# Mutating a minibinder against carboxylesterase YbfK

The target is carboxylesterase YbfK. Its site consists of an exposed strand edge and the helices and loops beside it, which an 82-residue minibinder meets with its first helix and first strand.

Target sequence: MLLFCPGLICDARTFAPQTAAFPDSRAINAYGLVDSLQDMARIVIDTADREGAERFDVFGHSMGGRVALEVYRLAPERVRRLALVSTGVHSPREGEPASRAALQQVGYDKGFTALVDQWLPPMVAEPNRDKAELYEPMRQMCLEAGQDVFDANVRALLGRPEVESLLPQIDCPVLVMTGELDAWASPAQHEAIAAVIPNSELVIVPGAGHMLPLEAPGEVNAAIANWLSRPVRD

Starting binder: MTSQDIHRLARALRQLDPGLEVRLFIRSSGARLYARLGRAVYVARLEPGGIVVTPERDPDADPADRERIARALAAALERLRR

Co-folded model of the target and the binder:
């Protein structure tokens, strides 16, 4: 079974093209108001348990990539393959709390629609922002999450544990993937992640931004099919 | 030609010869697939005219291993053309 972990104010709709292509998969729908990556990782493990999946593949997008790393930390023997997609491994940087707080304040001052309309466009590659049939469903998904979920997700991200020291210890097959035009989770950051993971592959997807599973579903599905073909222990 | 073809090559290689170590790296500078058995390595590069395959030079590589990788690559590339 393949489990998909969504990012900040996203849900299972992020992975609609992937769940359609891979029938033995489940997308985590939402984390609700859970405000730690560790507790989000327990939701993923609990989902695997309910599905009877003693061992599973886990694909994390954005914040969900950090969640997938915590799943590996909690239960490394249960993770057959790991995908780290449009994500990061660095601890909170100077200025990050202030930047996130400023965006939260837009929601408090001008409403959550204003927050989303400031936050989402930079995450989507410029050519894809103008495709209403692609962009508008993303926007609606994010709007439906609401300010309280955004705030809980920010707390989870700002409270994230150190994880860079875990990367050299990951011995399962790892896919490291991002969009070429991702300004948040850059190609250079993913090259660095792949370089320290012993059993990694790297995929930089041309012309795609941060909303990679929806912006380039064909390329993402091809990368998943290859990643799932990688040999695993028993 | 797209990165999908080099993904398909990786899958085909693993299906045809599960004993090969296959690793894929798609960067802004280009896409490369490495197929390894012992010290024997082939590199497949995605280029405008198609996938170009070359062995890495290693005098200590077993010729039988090199031939085994070459055979799997030839069969896998043939599958992609269908």
């Amino acid at each position: 079974m393949l489990l998909f972990c969504p990012g900040l104010i996203c849900d299972a709709r992020t992975f609609a093209p992937q769940t359609a292509a891979f029938p033995d998969s489940r997308a985590i729908n939402a984390y609700g108001l859970v405000d730690s990556l560790q507790d989000m990782a327990r939701i993923v493990i609990d989902t695997a348990d309910r599905e009877g999946a003693e061992r599973f593949d886990v694909f994390g997008h954005s914040m969900g990539g950090r969640v997938a790393l915590e799943v590996y930390r909690l239960a490394p023997e249960r993770v057959r393959r790991l995908a780290l997609v449009s994500t990061g491994v660095h601890s909170p940087r100077e200025g990050e709390p202030a930047s996130r707080a400023a965006l939260q304040q837009v929601g408090y001052d001008k409403g959550f629609t204003a927050l989303v309309d400031q936050w989402l466009p930079p995450m989507v590659a410029e050519p894809n922002r103008d495709k209403a049939e692609l962009y508008e469903p993303m926007r609606q998904m994010c709007l439906e999450a609401g300010q309280d979920v955004f705030d809980a997700n920010v707390r989870a991200l700002l409270g994230r544990p150190e994880v860079e020291s875990l990367l050299p210890q990951i011995d399962c097959p790892v896919l490291v993937m991002t969009g070429e035009l991702d300004a948040w989770a850059s190609p250079a950051q993913h090259e660095a992640i792949a370089a320290v993971i012993p059993n990694s592959e790297l995929v930089i997807v041309p012309g795609a931004g941060h909303m990679l599973p929806l912006e380039a579903p064909g390329e993402v599905n091809a990368a998943i099919a290859n990643w799932l073909s990688r040999p695993v222990r028993d | 030609m797209t990165s999908q073809d080099i993904h398909r090559l990786a899958r085909a290689l693993r299906q045809l010869d599960p004993g090969l170590e296959v690793r894929l790296f798609i960067r802004s500078s280009g896409a490369r697939l490495y197929a390894r058995l012992g010290r024997a390595v082939y590199v497949a590069r995605l280029e405008p005219g198609g996938i170009v395959v070359t062995p890495e030079r290693d005098p200590d590589a077993d010729p039988a291993d090199r031939e085994r990788i070459a055979r799997a690559l030839a069969a896998a590339l043939e599958r992609l053309r269908r």

All structures and binding effects here are computed, not measured. Each variant is made from the working design, the best so far, and compared with it. Below, residues with three-digit numbers are the target's, and all others are the binder's.

## 1. Positions 7, 26 and 27

His7 rests against the target's Val203, Ala222, Ala223 and Asn226. Ile26 touches Val203 and pairs its backbone with Leu202 and Ile204, while Arg27 lies against Leu202. What follows from leucine in place of His7, methionine in place of Ile26 and asparagine in place of Arg27?

The variant ranks far lower. No reliable bound arrangement emerges, and the three effects cannot be separated.

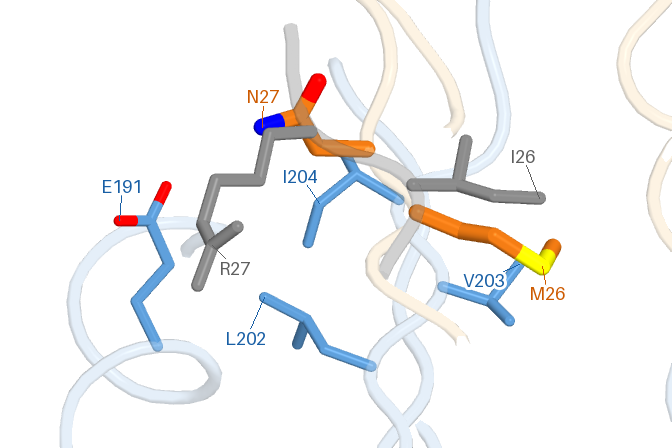
Met26 and Asn27 overlaid on the earlier pose near target Glu191, Leu202, Val203 and Ile204, with old side chains gray, new ones orange and target residues blue. These views use one predicted model apiece and draw its polar contacts as dashes; the discussion ignores those that don't recur across predictions.

## 2. Position 14

Arg14 forms a salt bridge with the target's Glu201, hydrogen-bonds to Asn226 and Ser229, and touches Arg230. How does aspartate in place of Arg14 fare?

It is computed to be strongly unfavorable, leaving the binder's placement uncertain. A short acidic side chain probably cannot span these partners and may repel Glu201.

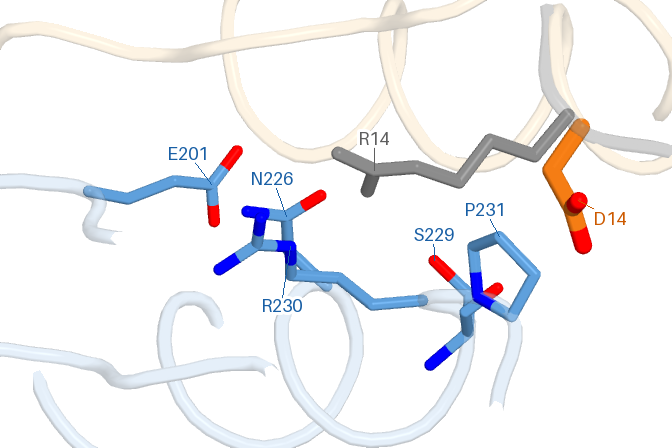
Asp14 overlaid on the earlier pose near target Glu201, Asn226 and Ser229.

## 3. Positions 7, 10 and 14

His7 and Arg14 both contact the target's Asn226, which Ala10 only grazes. What about tryptophan in place of His7, serine in place of Ala10 and aspartate in place of Arg14?

This combination ranks far lower and yields no dependable complex. Asp14 is damaging enough alone, so little can be concluded about the other two.

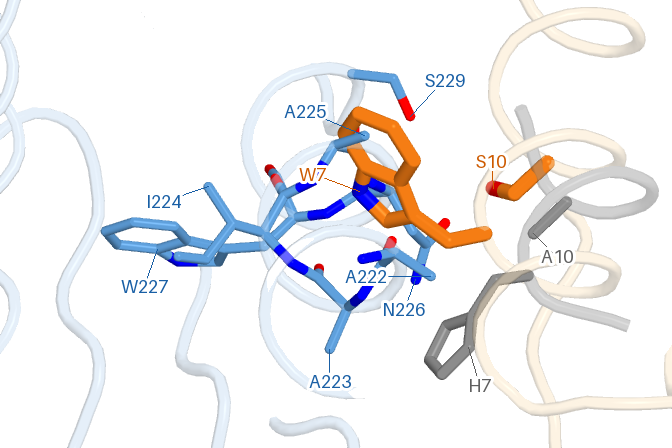
Trp7 and Ser10 overlaid on the earlier pose near target Ala222, Ala223 and Asn226.

## 4. Positions 7, 14 and 25

His7 sits against a target helix, Arg14 pairs with Glu201, and Phe25 brushes Ser200 and Leu202. What happens with asparagine in place of His7, leucine in place of Arg14 and isoleucine in place of Phe25?

Together they are computed to be very unfavorable, with no clear docking. Leucine's inability to form arginine's polar bonds may contribute, but it is not tested alone.

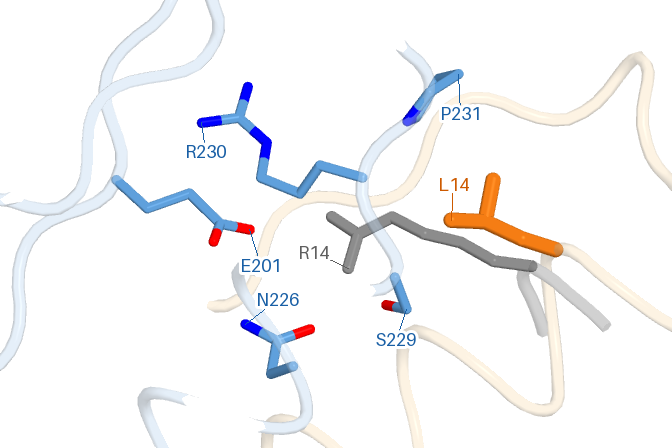
Leu14 overlaid on the earlier pose near target Glu201, Asn226 and Ser229.

## 5. Positions 14, 24 and 28

Arg14 and Leu24 both engage the target's Glu201, while Ser28, in a loop, skims Glu180 and Ile204. How does the binder respond to proline in place of Arg14, lysine in place of Leu24 and glutamine in place of Ser28?

It ranks much lower and cannot be placed reliably. Proline removes the salt-bridging group and may distort the helix, though any of the three mutations could matter.

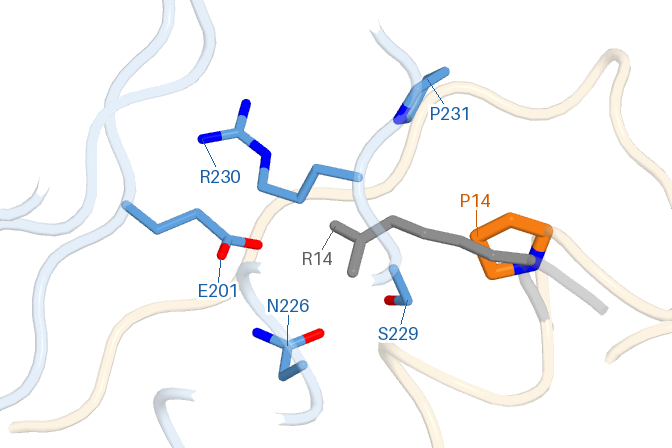
Pro14 overlaid on the earlier pose near target Glu201, Asn226 and Ser229.

## 6. Position 27

Arg27, on the binder's strand, leans on the target's Leu202. What does isoleucine in place of Arg27 do?

The mutation is computed to be highly unfavorable, and its contacts are uncertain. Isoleucine generally suits strands, so the lost reach or charge is a plausible cause.

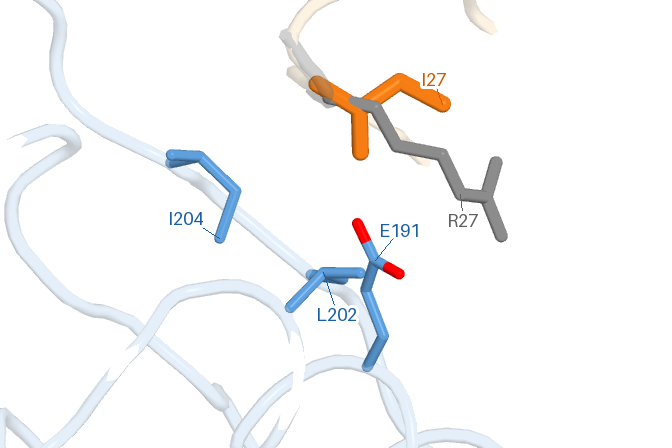
Isoleucine in place of Arg27, with target Glu191, Leu202 and Ile204.

## 7. Position 26

Ile26 covers the target's Val203 between backbone hydrogen bonds to Leu202 and Ile204. Where does aspartate in place of Ile26 rank?

Far lower, without a trustworthy bound structure. Burying a charge against valine is probably costly, and aspartate may also weaken the strand.

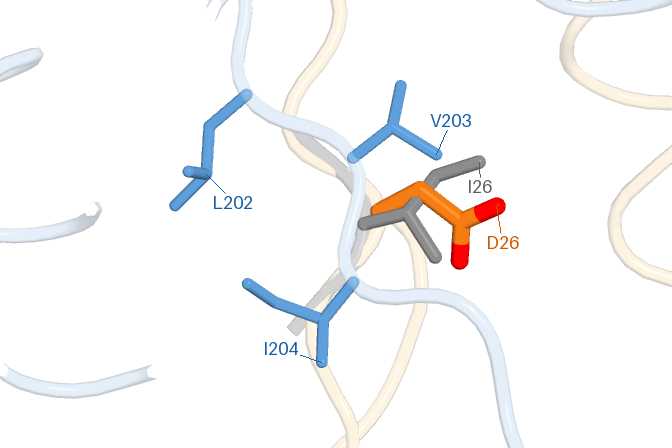
Aspartate in place of Ile26, with target Leu202, Val203 and Ile204.

## 8. Position 25

Phe25 makes only glancing contact with the target's Ser200 and Leu202. What comes of glutamine in place of Phe25?

The variant ranks far lower, with its docking unresolved. Such light contacts do not explain the drop, although the ring might support the binder's own fold.

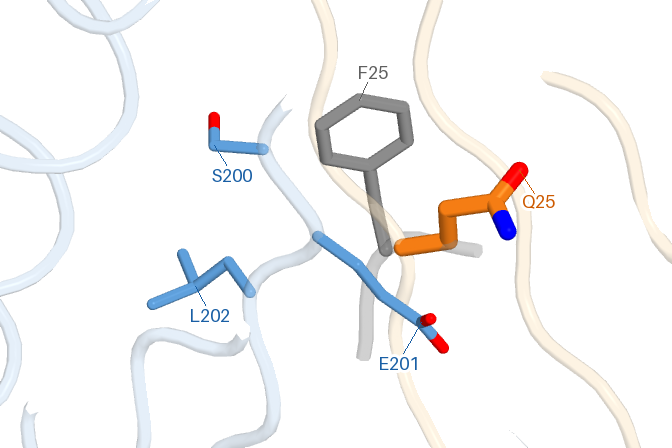
Glutamine in place of Phe25, with target Ser200, Glu201 and Leu202.

## 9. Position 24

Leu24 rests on the target's Glu201, and its backbone hydrogen-bonds to Glu201 and Leu202. How does glutamine in place of Leu24 compare?

It ranks about the same and is not kept. Gln24 preserves those contacts, which suggests leucine itself is dispensable. Elsewhere, Arg14 loses its bond to the Asn226 backbone and its packing against Ser229.

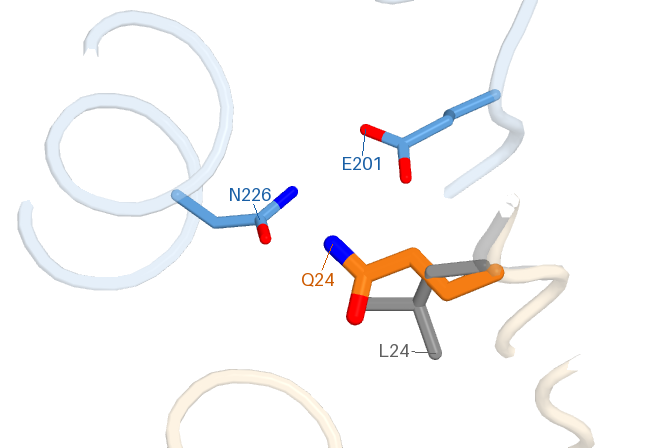
Glutamine in place of Leu24, with target Glu201 and Asn226.

## 10. Position 23

Arg23, on the strand, hydrogen-bonds to the backbone of the target's Ser200 and lies near the similarly charged Arg230. What is the effect of asparagine in place of Arg23?

It is computed to be unfavorable. Asn23 only grazes Asn199, Ser200, Glu201 and Arg230, so losing the hydrogen bond seems to outweigh any relief from repulsion.

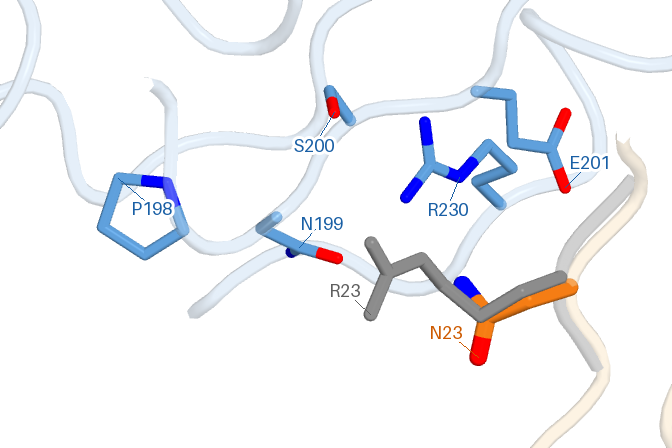
Asparagine in place of Arg23, with target Asn199, Ser200, Glu201 and Arg230.

## 11. Position 14

Arg14 links Glu201 on the target's strand to Asn226 and Ser229 on its helix. What about glutamine in place of Arg14?

This ranks far lower, and no convincing complex is predicted. Polarity alone appears insufficient without arginine's length and positive charge.

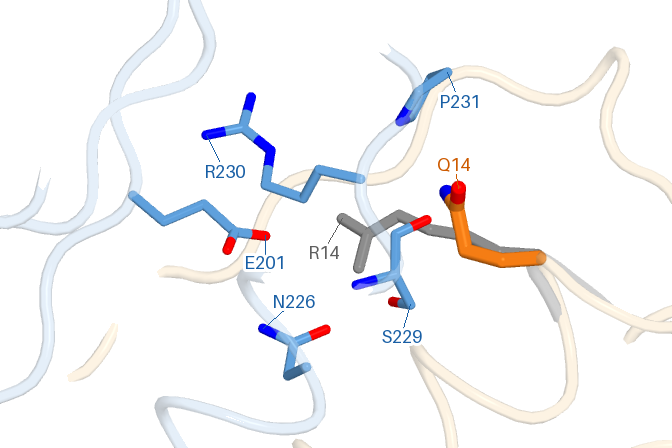
Gln14 overlaid on the earlier pose near target Glu201, Asn226 and Ser229.

## 12. Position 24

Leu24 bonds through its backbone to the target's Glu201 and Leu202. What happens with glycine in place of Leu24?

The change is computed to be strongly unfavorable, and the bound geometry is uncertain. Glycine could make the same bonds, but its flexibility probably destabilizes the strand presenting them.

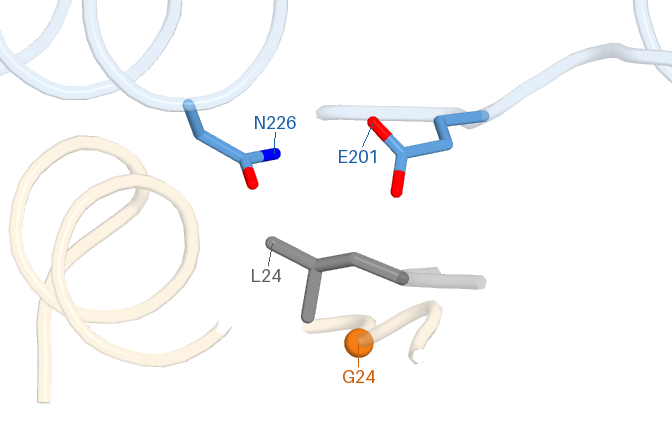
Gly24 overlaid on the earlier pose near target Glu201 and Asn226.

## 13. Position 27

Arg27 lies against the target's Leu202. How does methionine in place of Arg27 fare?

It ranks lower, even though Met27 touches Glu191 and Ile204 as well as Leu202. A long, flexible chain seems better tolerated than isoleucine, but lacks a positive charge to complement Glu191.

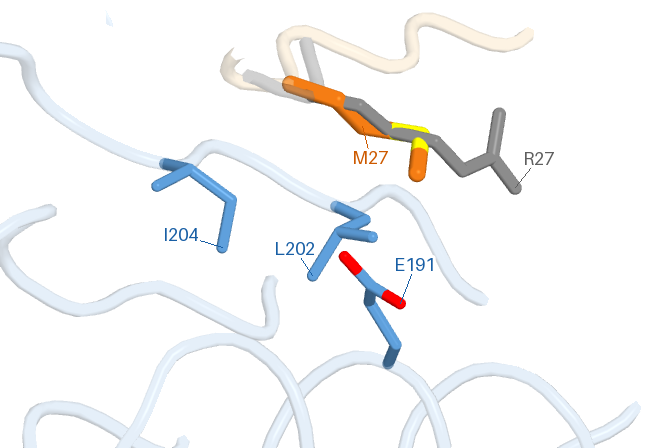
Methionine in place of Arg27, with target Glu191, Leu202 and Ile204.

## 14. Position 24

Besides its backbone bonds, Leu24 packs against the target's Glu201. What follows from valine in place of Leu24?

The variant ranks higher and becomes the working design. Val24 keeps the backbone bonds but gives up that packing. Meanwhile, His7 gains a hydrogen bond to Asn226 and Ser3 loses one to Glu219. Valine's preference for strands may steady the pairing.

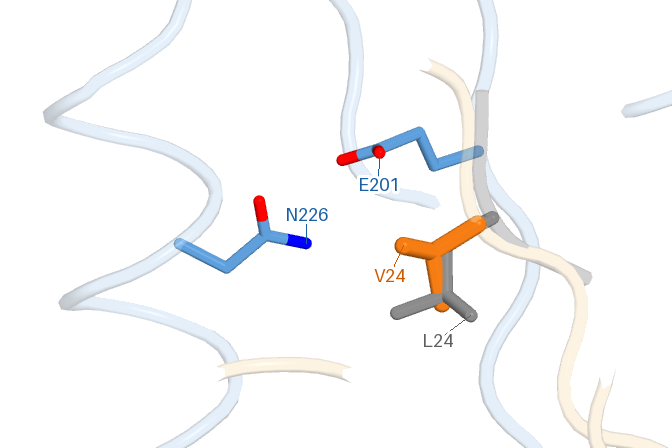
Valine in place of Leu24, with target Glu201 and Asn226.

## 15. Position 12

Ala12, in the binder's first helix, has no lasting contact with the target. What does leucine in place of Ala12 do?

It is computed to be favorable and joins Val24 in the working design. Leu12 makes no steady target contact either, so the interface does not explain the gain. It may stabilize the binder's helix.

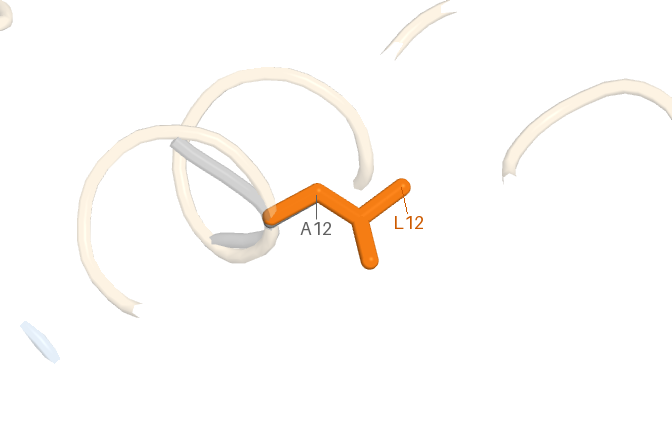
Leucine in place of Ala12, with no target residue near enough to draw.

## 16. Positions 4, 7 and 11

Gln4 touches the target's Ala222. His7 meets Ala222 and Ala223 and hydrogen-bonds to Asn226, while Arg11 lies along Ala225, Asn226 and Ser229. What comes of leucine in place of Gln4, phenylalanine in place of His7 and isoleucine in place of Arg11?

The trio ranks higher and is carried forward. Phe7 covers Val203, Ala222, Ala223 and Asn226 without the hydrogen bond, Ile11 contacts Ala225 and Asn226, and Leu4 just brushes Glu219 and Ala222. Nonpolar side chains plausibly suit this alanine-rich surface, though no single mutation can take the credit.

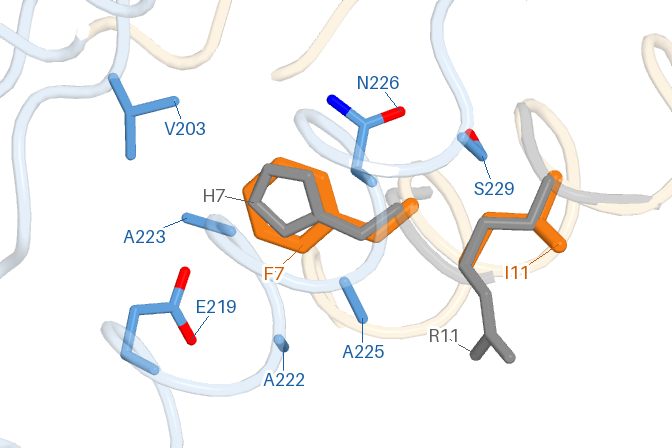
Phenylalanine in place of His7 and isoleucine in place of Arg11, with target Val203, Ala222, Ala223, Ala225 and Asn226.

## What does this target want from a binder?

The best design carries Leu4, Phe7, Ile11, Leu12 and Val24. It ranks far higher than the start, and its interface is predicted with confidence.

Final binder: MTSLDIFRLAILLRQLDPGLEVRVFIRSSGARLYARLGRAVYVARLEPGGIVVTPERDPDADPADRERIARALAAALERLRR

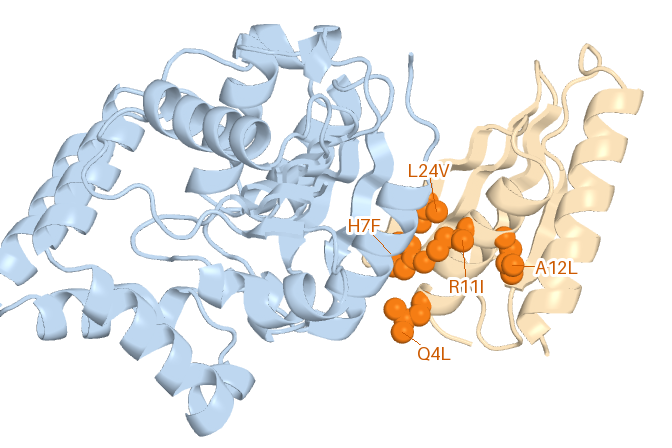
The final complex, with the target pale blue, the binder pale orange and side chains that differ from the start as orange spheres.

The predictions favor a binder strand paired with the target's Glu201 to Ile204, with strand-forming valine at position 24, phenylalanine retained at 25 and nonpolar isoleucine at 26 over Val203. They also favor three arginines: Arg14 joining Glu201, Asn226 and Ser229, Arg23 reaching the Ser200 backbone, and Arg27, which forms a salt bridge with Glu191 in the final model. On the helix, they prefer nonpolar residues at 4, 7 and 11 as a group, plus leucine at 12.

The changes predicted to weaken binding, and so best avoided, are shorter, neutral or acidic replacements for those arginines, glycine at 24, glutamine at 25 and aspartate at 26.